# Mutations at the interface of a minibinder and a GIY-YIG protein

The target is a bacterial GIY-YIG domain-containing protein.

Target sequence: MNFEYIDKLIENCNLAKKAKPIKEFALDINDMSILDNIKNAIYIIEELNGDKQKTFENLKNYKNKKERACPKLNEPSKIMYVGSSKTNLKKRIKEHIGDGSKSTYSLQLKHWFKGEYKITIKIYDDISRNVLQLIEDNLSYQLKPAFGKQGANNKNS

Starting binder sequence: QSEDEEMIDFLRSVREAVIKARDGEPTNFYFLWSFLAGKTIEEKNEIIREAEAKIAIYEAKVAQ

Modelled complex:
């Protein structure tokens, strides 16, 4: 019997457990040139000094306007989003800030969020997309972000 | 608990999570979210069959 799915899952879980970021820093949103040519990254977007209940309700209300594609609502948390980028991290961060297409699912921050936030970047060396996604999934579970994908039953975003 | 017994426990957890995902039920087996996303019912059934067969192999090893 061929164990193509299970053996690949076991291998990727082991690789994800061993993987360590080669660089980790807080992004200065006024100088994003550091993101040029970065691939294989995890990012964490966190509210600073705010009210997580109010922030949760504010995105809920903005999402209900259906003006721009917004992520899934989970539960209030100061961690707003956990995500990854295999290729163009700078573009993905700009999307979350609100400078992307209205049809692209992201936080859309400049369109509704008035508070302060921090973006932490974790860069990984030469790992597969599947391994990066396992790292992201594990981190999302630990941090319990207020917004973003949750559960294996999601087919979109 | 031996490494083989730990593998059995892991594979049983994977099997249960894939069954729930196939059937549209919530699961807290969070690190499988990306692994299972976009897979068809038939692909999920194949993962279940692989897990069951692998469990049987490890159970036979533990039994000797």
């Amino acid at each position: 019997m061929n164990f193509e799915y299970i053996d690949k899952l076991i291998e990727n879980c082991n690789l994800a457990k061993k993987a360590k970021p080669i660089k980790e820093f807080a992004l200065d949103i006024n100088d994003m040139s550091i993101l040029d040519n970065i691939k294989n990254a995890i990012y964490i977007i966190e509210e600073l000094n705010g009210d997580k209940q109010k922030t949760f309700e504010n995105l809920k209300n903005y999402k209900n306007k259906k003006e721009r594609a917004c992520p899934k609502l989970n539960e209030p948390s100061k961690i707003m989003y956990v995500g990854s980028s295999k290729t163009n991290l700078k573009k993905r961060i700009k999307e979350h800030i609100g400078d992307g297409s209205k049809s692209t699912y992201s936080l859309q921050l400049k369109h509704w969020f008035k508070g302060e936030y921090k973006i932490t970047i974790k860069i990984y060396d030469d790992i597969s997309r599947n391994v990066l996604q396992l790292i992201e999934d594990n981190l999302s579970y630990q941090l319990k972000p207020a917004f973003g994908k949750q559960g294996a039953n999601n087919k979109n975003s | 608990q031996s490494e083989d017994e730990e593998m059995i426990d892991f594979l049983r957890s994977v099997r249960e999570a894939v069954i729930k995902a196939r059937d549209g039920e919530p699961t807290n087996f969070y690190f499988l979210w990306s692994f299972l996303a976009g897979k068809t019912i038939e692909e999920k059934n194949e993962i279940i069959r692989e897990a069951e067969a692998k469990i049987a192999i490890y159970e036979a090893k533990v039994a000797q």

All structures and binding effects described here are computed predictions rather than measurements.

## The second helix and the loop before it

The first mutant changes the binder's asparagine 28 to glutamate and phenylalanine 29 to methionine, and ranks level with the starting design, which remains the reference. Neither loop residue holds a steady contact beforehand, and afterwards Glu28 only grazes the target's Tyr141.

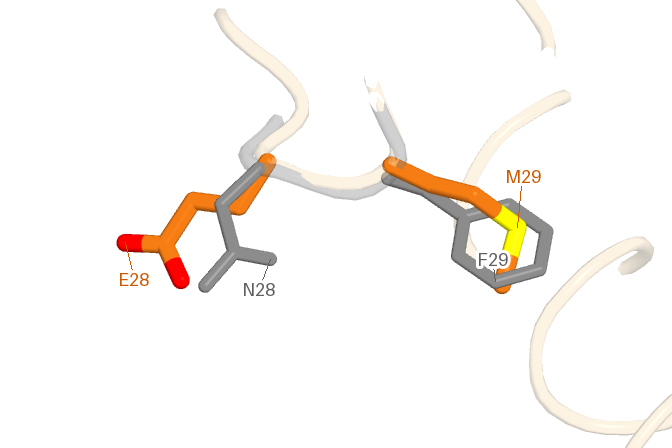
Asparagine 28 to glutamate and phenylalanine 29 to methionine, with old side chains gray and new ones orange; target residues, blue in these close-ups, are too distant to appear. The close-ups each come from a single predicted structure, whose polar contacts are dashed; the discussion ignores those that don't recur across predictions.

Changing phenylalanine 31 and isoleucine 47 to threonine is predicted to be damaging. Originally, Phe31 brushes the target's Leu134 and Asp137, and Ile47 rests against its Tyr5. The mutant cannot be placed reliably, perhaps because threonine offers less nonpolar surface.

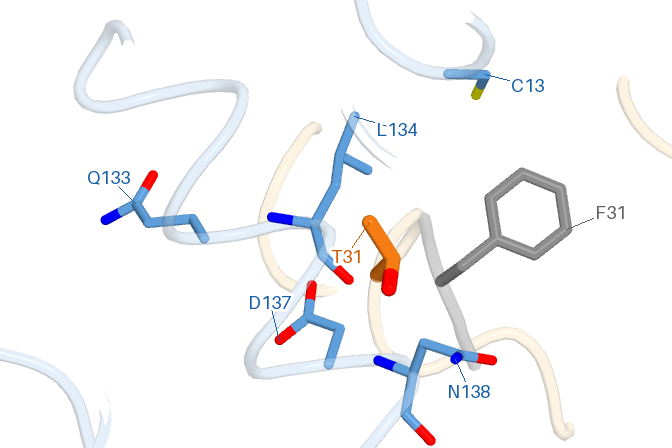
Phenylalanine 31 to threonine, overlaid on the reference pose near the target's Gln133, Leu134 and Asp137.

Leucine 36 to glutamine with glutamate 50 to glutamine is predicted to be tolerated, and the reference stands. Position 36 has no steady contact. In the third helix, Gln50 preserves the hydrogen bonds from Glu50 to the backbone of the target's Glu4, Tyr5 and Ile6, and adds Asn2. Shape and hydrogen bonding seem to matter more here than negative charge.

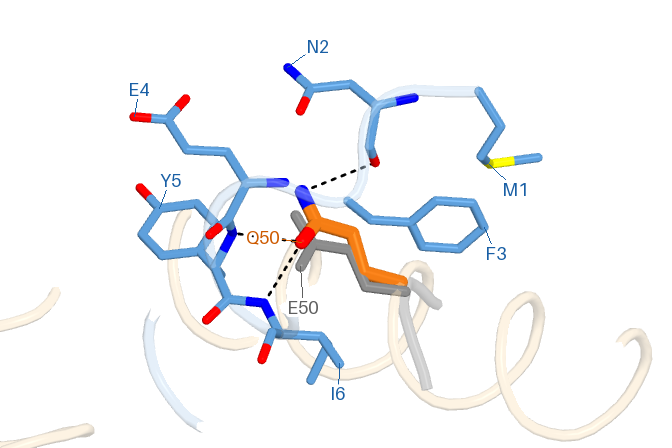
Glutamate 50 to glutamine beside the target's Met1 through Ile6.

With methionine 7 to tryptophan, phenylalanine 10 to lysine, tyrosine 30 to valine and tryptophan 33 to lysine, the modelled interaction gets much weaker. The original residues meet the target's Ile10, Leu9, Asp137 (lightly) and Gln150, respectively. No dependable pose emerges, so blame cannot be apportioned, though lysine is an unlikely partner for leucine.

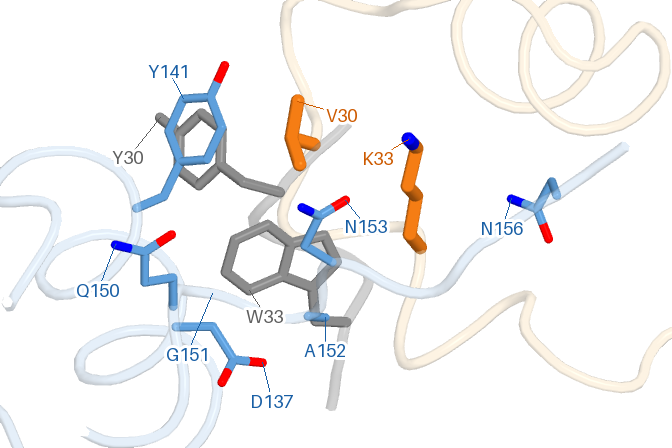
Tyrosine 30 to valine and tryptophan 33 to lysine, with the target's Asp137, Tyr141 and Gln150.

A mutant combining glycine 24 to tyrosine, glutamate 25 to glutamine, tyrosine 30 to glutamine and serine 34 to arginine ranks far lower. In the reference, the binder's Ser34 touches the target's Gln133 and hydrogen-bonds to its Asp137, while positions 24 and 25 lack steady contacts. The mutant's placement is too uncertain to show what goes missing.

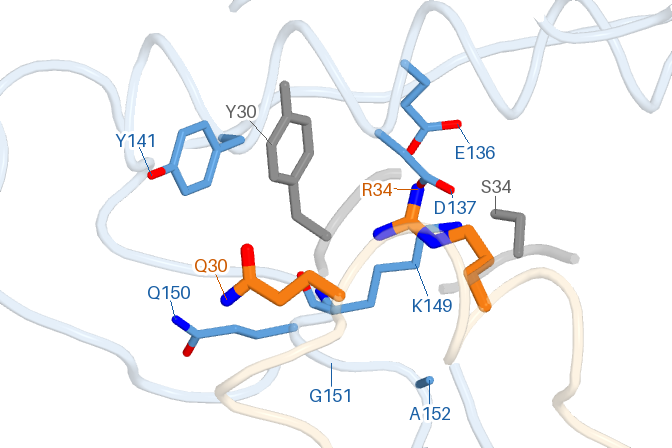
Tyrosine 30 to glutamine and serine 34 to arginine, overlaid on the reference pose near the target's Glu136, Asp137 and Lys149.

Asparagine 28 to glutamate and phenylalanine 29 to methionine return alongside serine 34 to tyrosine and glutamate 43 to glutamine. The modelled interaction gets stronger, and this mutant becomes the reference. The binder shifts, with Tyr34 lying against the target's Arg129 and Gln133. Glu28 forms a salt bridge to the target's Lys72 and a backbone hydrogen bond with its Ala152. The binder's Tyr30 backbone now bonds to the target's Asp137, and Phe31 reaches the target's Leu9 and Gln133. Because the loop pair alone is neutral, the gain probably needs a change at 34 or 43, although position 43 only skims the target's Tyr5.

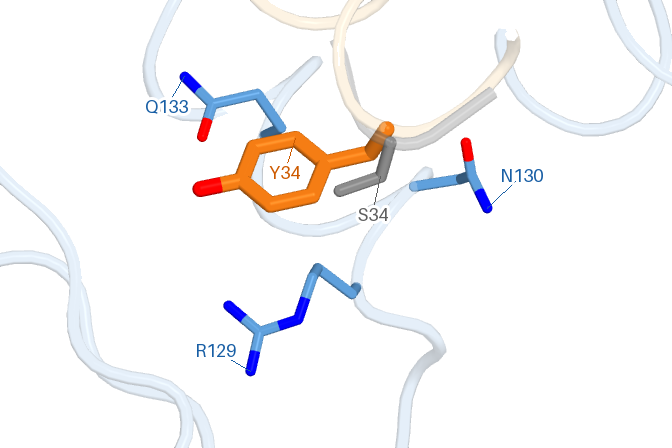
Serine 34 to tyrosine beside the target's Arg129, Asn130 and Gln133, with the old binder overlaid on the new pose.

## The first and third helices and their neighbours

Phenylalanine 10 to serine, phenylalanine 31 to lysine, glutamate 50 to tyrosine and alanine 51 to valine are together predicted to be severely damaging. The binder adopts a different pose, and both phenylalanine contacts with the target's Leu9 disappear. Tyr50 bonds to the target's Asp7 instead of the backbone of Glu4 through Ile6, which Val51 scarcely reaches. Any of these losses could contribute.

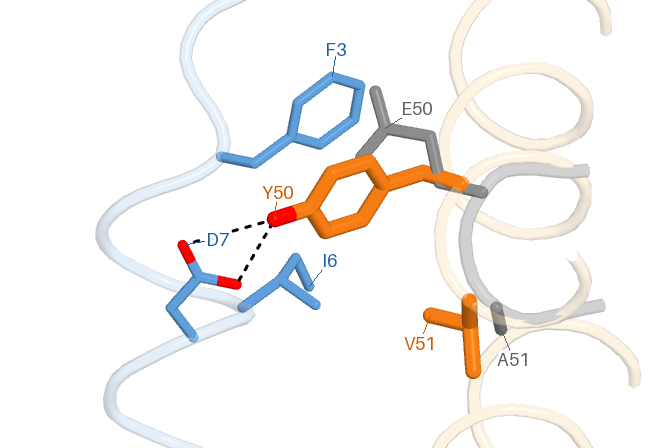
Glutamate 50 to tyrosine and alanine 51 to valine near the target's Phe3, Ile6 and Asp7, with the old binder overlaid on the new pose.

Glutamate 6 to glutamine with methionine 7 to tyrosine ranks far lower and yields no trustworthy pose. Glu6 is peripheral in the reference, whereas Met7 lies against the target's Ile10. As with tryptophan earlier, a rigid ring may fit there less well than flexible methionine.

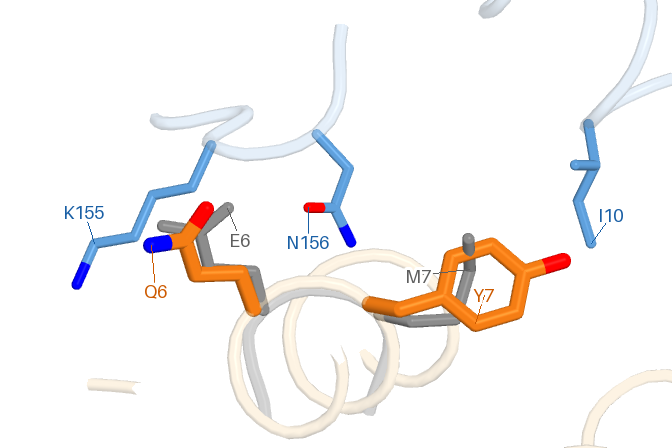
Methionine 7 to tyrosine and glutamate 6 to glutamine, overlaid on the reference pose near the target's Ile10, Lys155 and Asn156.

Tryptophan 33 to methionine with isoleucine 47 to valine is predicted to be advantageous, and both are carried into a new reference. Neither residue at 33 steadily touches the target in this pose, and Val47 keeps a nonpolar contact with the target's Tyr5. The binder's Leu11 loses touch with the target's Ile6, so the contacts do not explain the gain.

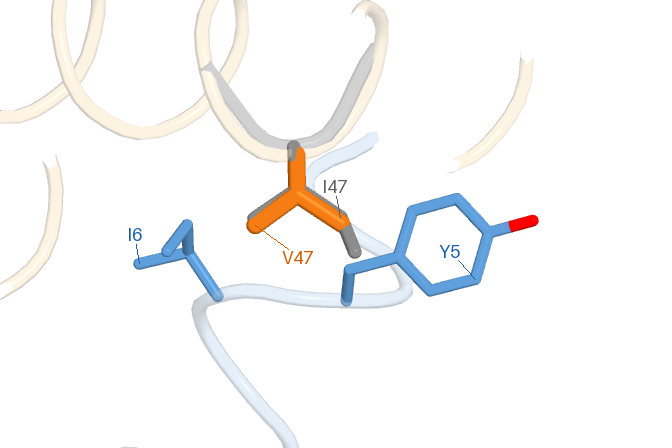
Isoleucine 47 to valine beside the target's Tyr5 and Ile6.

The modelled interaction weakens sharply on changing phenylalanine 31 to tryptophan and phenylalanine 35 to leucine. In the reference, Phe31 sits among the target's Leu9, Gln133, Leu134 and Asp137, and Phe35 covers its Tyr5 and Leu9. The mutant has no reliable pose; tryptophan may crowd one site, or leucine underfill the other.

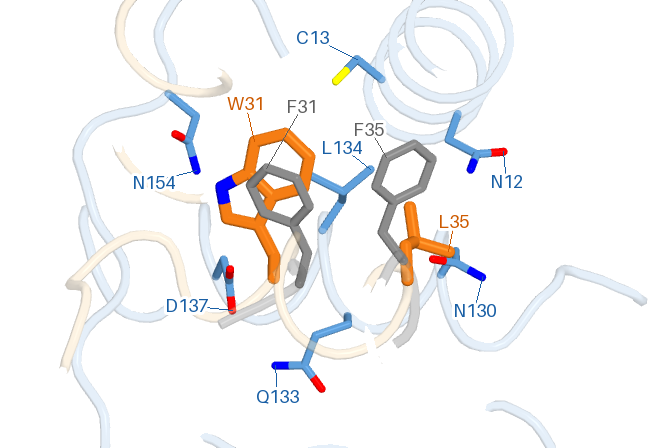
Phenylalanine 31 to tryptophan and phenylalanine 35 to leucine, overlaid on the reference pose near the target's Asn130, Gln133, Leu134 and Asp137.

Glutamate 6 to arginine with alanine 17 to glycine ranks higher and becomes the reference. A faint contact between Glu6 and the target's Asn156 disappears, and neither new residue in the first helix engages the target steadily. The contacts offer no reason for the improvement.

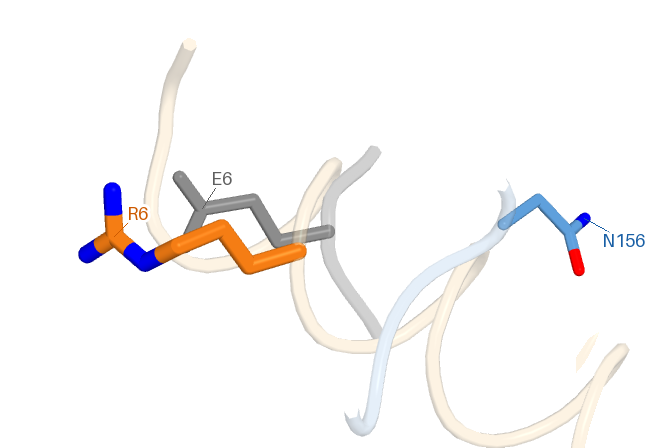
Glutamate 6 to arginine near the target's Asn156.

## Contacts around the target's Asp137 and amino terminus

Methionine 29 to lysine with tyrosine 30 to histidine makes the modelled interaction much weaker. Lys29 leans on the target's Ala152, but the binder's Glu28 loses its backbone bond to that residue. His30 retains the backbone bond to the target's Asp137 and contact with its Lys149, yet no longer covers Asp137 and Gly151 as tyrosine does.

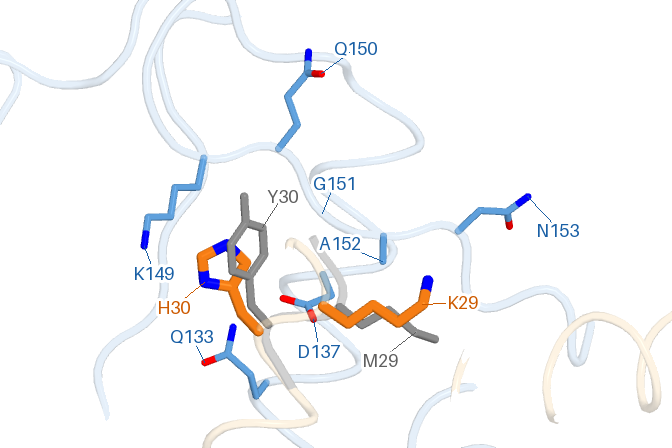
Tyrosine 30 to histidine and methionine 29 to lysine, with the target's Asp137 and Lys149 through Asn153.

Phenylalanine 35 to tyrosine with glutamate 50 to lysine ranks far lower, without a credible pose. Unlike glutamate or glutamine, a lysine side chain cannot accept hydrogen bonds, so it probably suits the backbone of the target's Glu4 through Ile6 poorly. Tyr35 may also contribute.

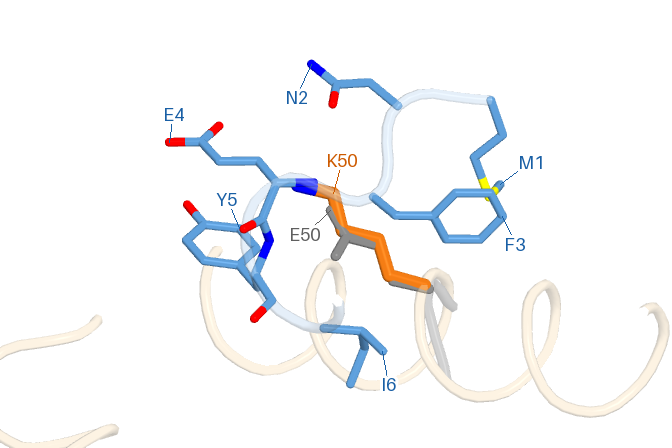
Glutamate 50 to lysine, overlaid on the reference pose beside the target's Met1 through Ile6.

Changing phenylalanine 10 to valine and tyrosine 34 to histidine is predicted to be highly damaging. In the reference, Phe10 contacts the target's Cys13 and Asn154, and Tyr34 hydrogen-bonds to its Arg129. Both replacements are smaller and may fall short, but the mutant's pose is too doubtful to tell.

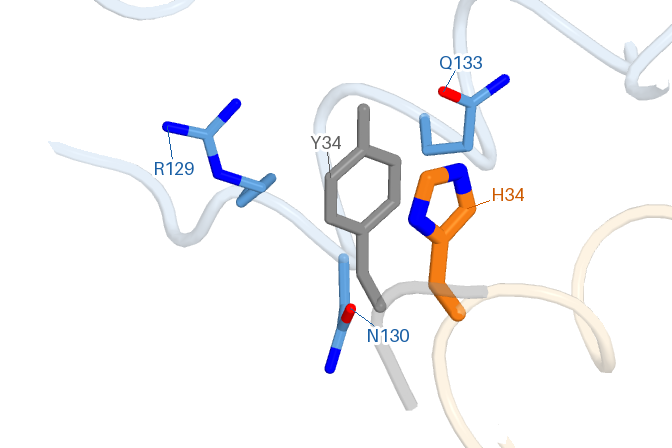
Tyrosine 34 to histidine near the target's Arg129, Asn130 and Gln133.

Tyrosine 34 to glutamine with glutamine 43 to glutamate leaves the ranking essentially unchanged, and neither is kept. Gln34 gives up the hydrogen bond but lies against the target's Arg129, Asn130 and Gln133, while position 43 stays marginal. Neither Tyr34 nor Gln43 therefore appears essential, despite their presence in an earlier gain.

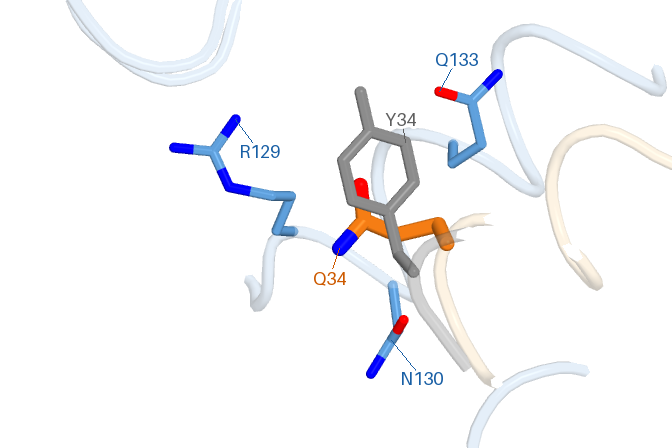
Tyrosine 34 to glutamine beside the target's Arg129, Asn130 and Gln133.

With tyrosine 30 to histidine and arginine 49 to glutamine, the mutant ranks lower. His30 touches the target's Asp137 and Lys149 but loses Gly151 and the backbone bond to Asp137. Position 49 only brushes the target's Met1 either way, making the smaller ring the likelier cause. The steeper fall of the previous His30 mutant suggests an added cost from Lys29.

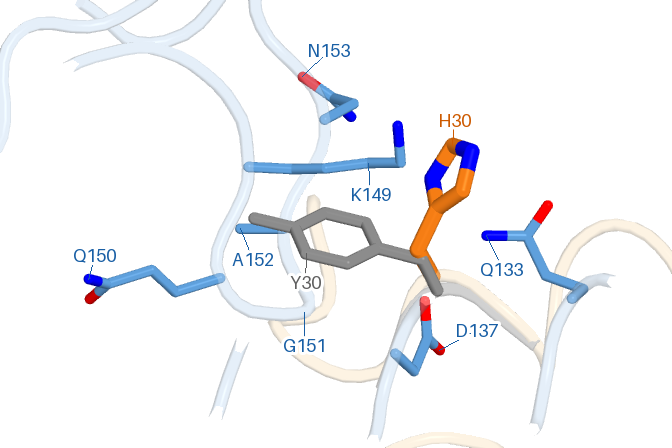
Tyrosine 30 to histidine, with the target's Asp137, Lys149 and Gly151.

The modelled interaction becomes far weaker with glutamine 1 to asparagine and glutamate 50 to arginine, and no convincing pose is found. The binder's Gln1 has no steady contact to lose, so suspicion falls on Arg50. Like lysine, it is long, positive and ill equipped to accept hydrogen bonds from the target's backbone.

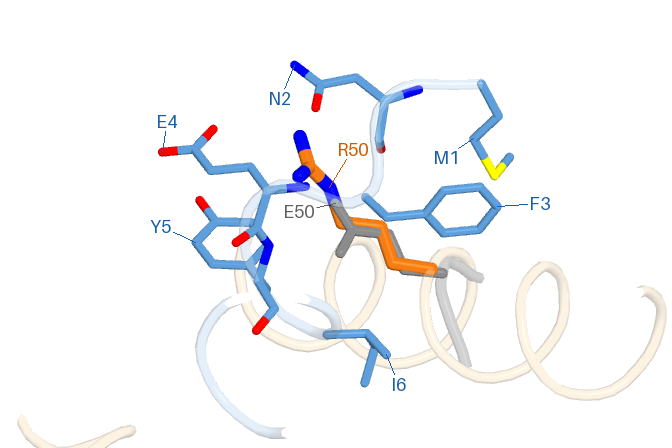
Glutamate 50 to arginine, overlaid on the reference pose beside the target's Met1 through Ile6.

Aspartate 9 to glutamate with tyrosine 30 to glutamate is predicted to be damaging. Position 9 lets go of the target's Lys155. Glu30 gains a salt bridge to the target's Lys149 but brings negative charge close to its Asp137, and the backbone bonds to the target's Asp137 and Ala152 vanish. The salt bridge apparently cannot offset these costs.

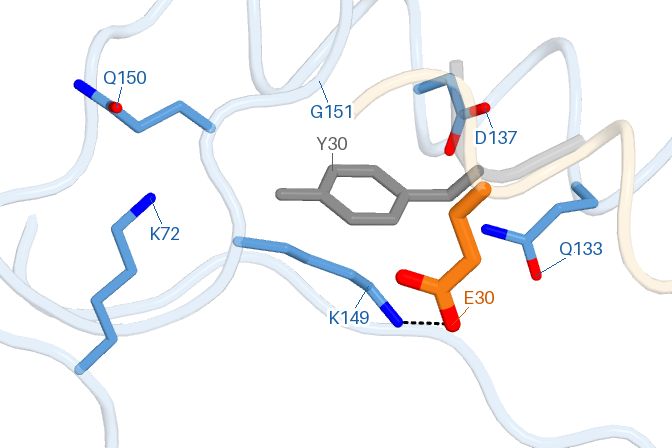
Tyrosine 30 to glutamate, with the target's Gln133, Asp137 and Lys149.

Changing phenylalanines 31 and 35 to tyrosine ranks lower. Both rings keep their contacts, and Tyr35 adds a hydrogen bond to the backbone of the target's Tyr5, so the contacts alone do not explain the decline. Burying hydroxyl groups near the target's Leu9 and Leu134 may be costly. The surviving pose also points to Lys50 as the main problem in the earlier Tyr35 mutant.

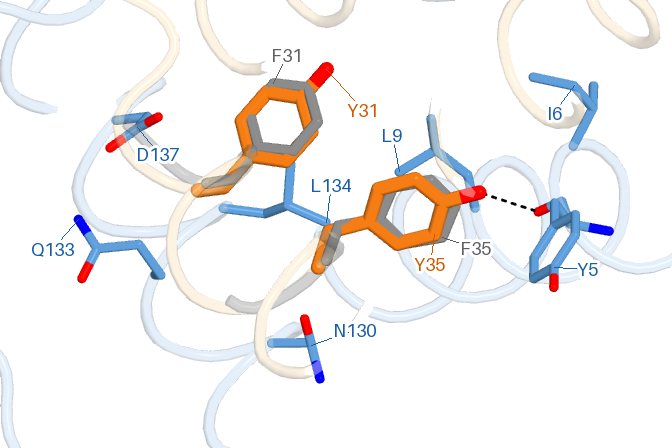
Phenylalanines 31 and 35 to tyrosine, with the target's Tyr5, Leu9, Leu134 and Asp137.

## The interface as a whole

The best design is the reference established by glutamate 6 to arginine and alanine 17 to glycine. It also carries Glu28, Met29, Met33, Tyr34, Gln43 and Val47, ranks far above the start, and has a confidently predicted interface.

Final binder sequence: QSEDERMIDFLRSVREGVIKARDGEPTEMYFLMYFLAGKTIEQKNEVIREAEAKIAIYEAKVAQ

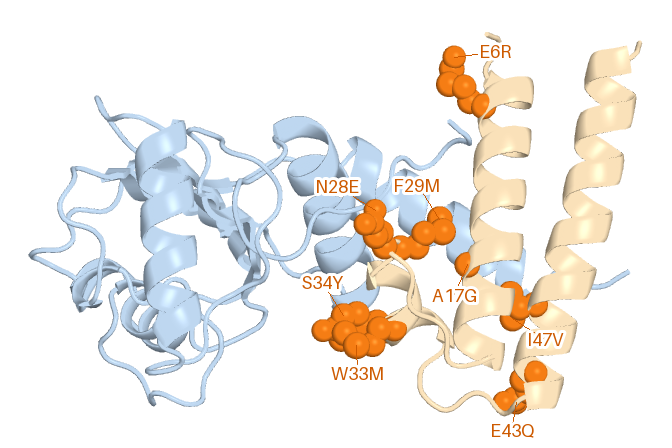
The final complex, with the target pale blue, the binder pale orange and side chains that differ from the start as orange spheres.

The predictions favor nonpolar cover for the target's Tyr5, Leu9, Ile10, Cys13 and Leu134, supplied by the binder's Met7, Phe10, Val14, Phe31, Phe35 and Val47. At binder position 50 they favor glutamate or glutamine, which can bond to the target's amino-terminal backbone. Nearby, the binder's Lys54 pairs with the target's Asp7, and Ala53 and Ile57 meet its Phe3, though these positions are untested.

Tyrosine is preferred at binder position 30, spanning the target's Asp137, Lys149 and Gly151, while Glu28 makes a backbone bond to the target's Ala152. Position 34 accepts tyrosine or glutamine against the target's Arg129 and Gln133.

Because mutations are always combined, individual preferences remain inferences. With that limit, the predictions argue against aromatic rings at binder position 7, replacing the phenylalanines at 10, 31 and 35, histidine or glutamate at 30, and lysine, arginine or tyrosine at 50.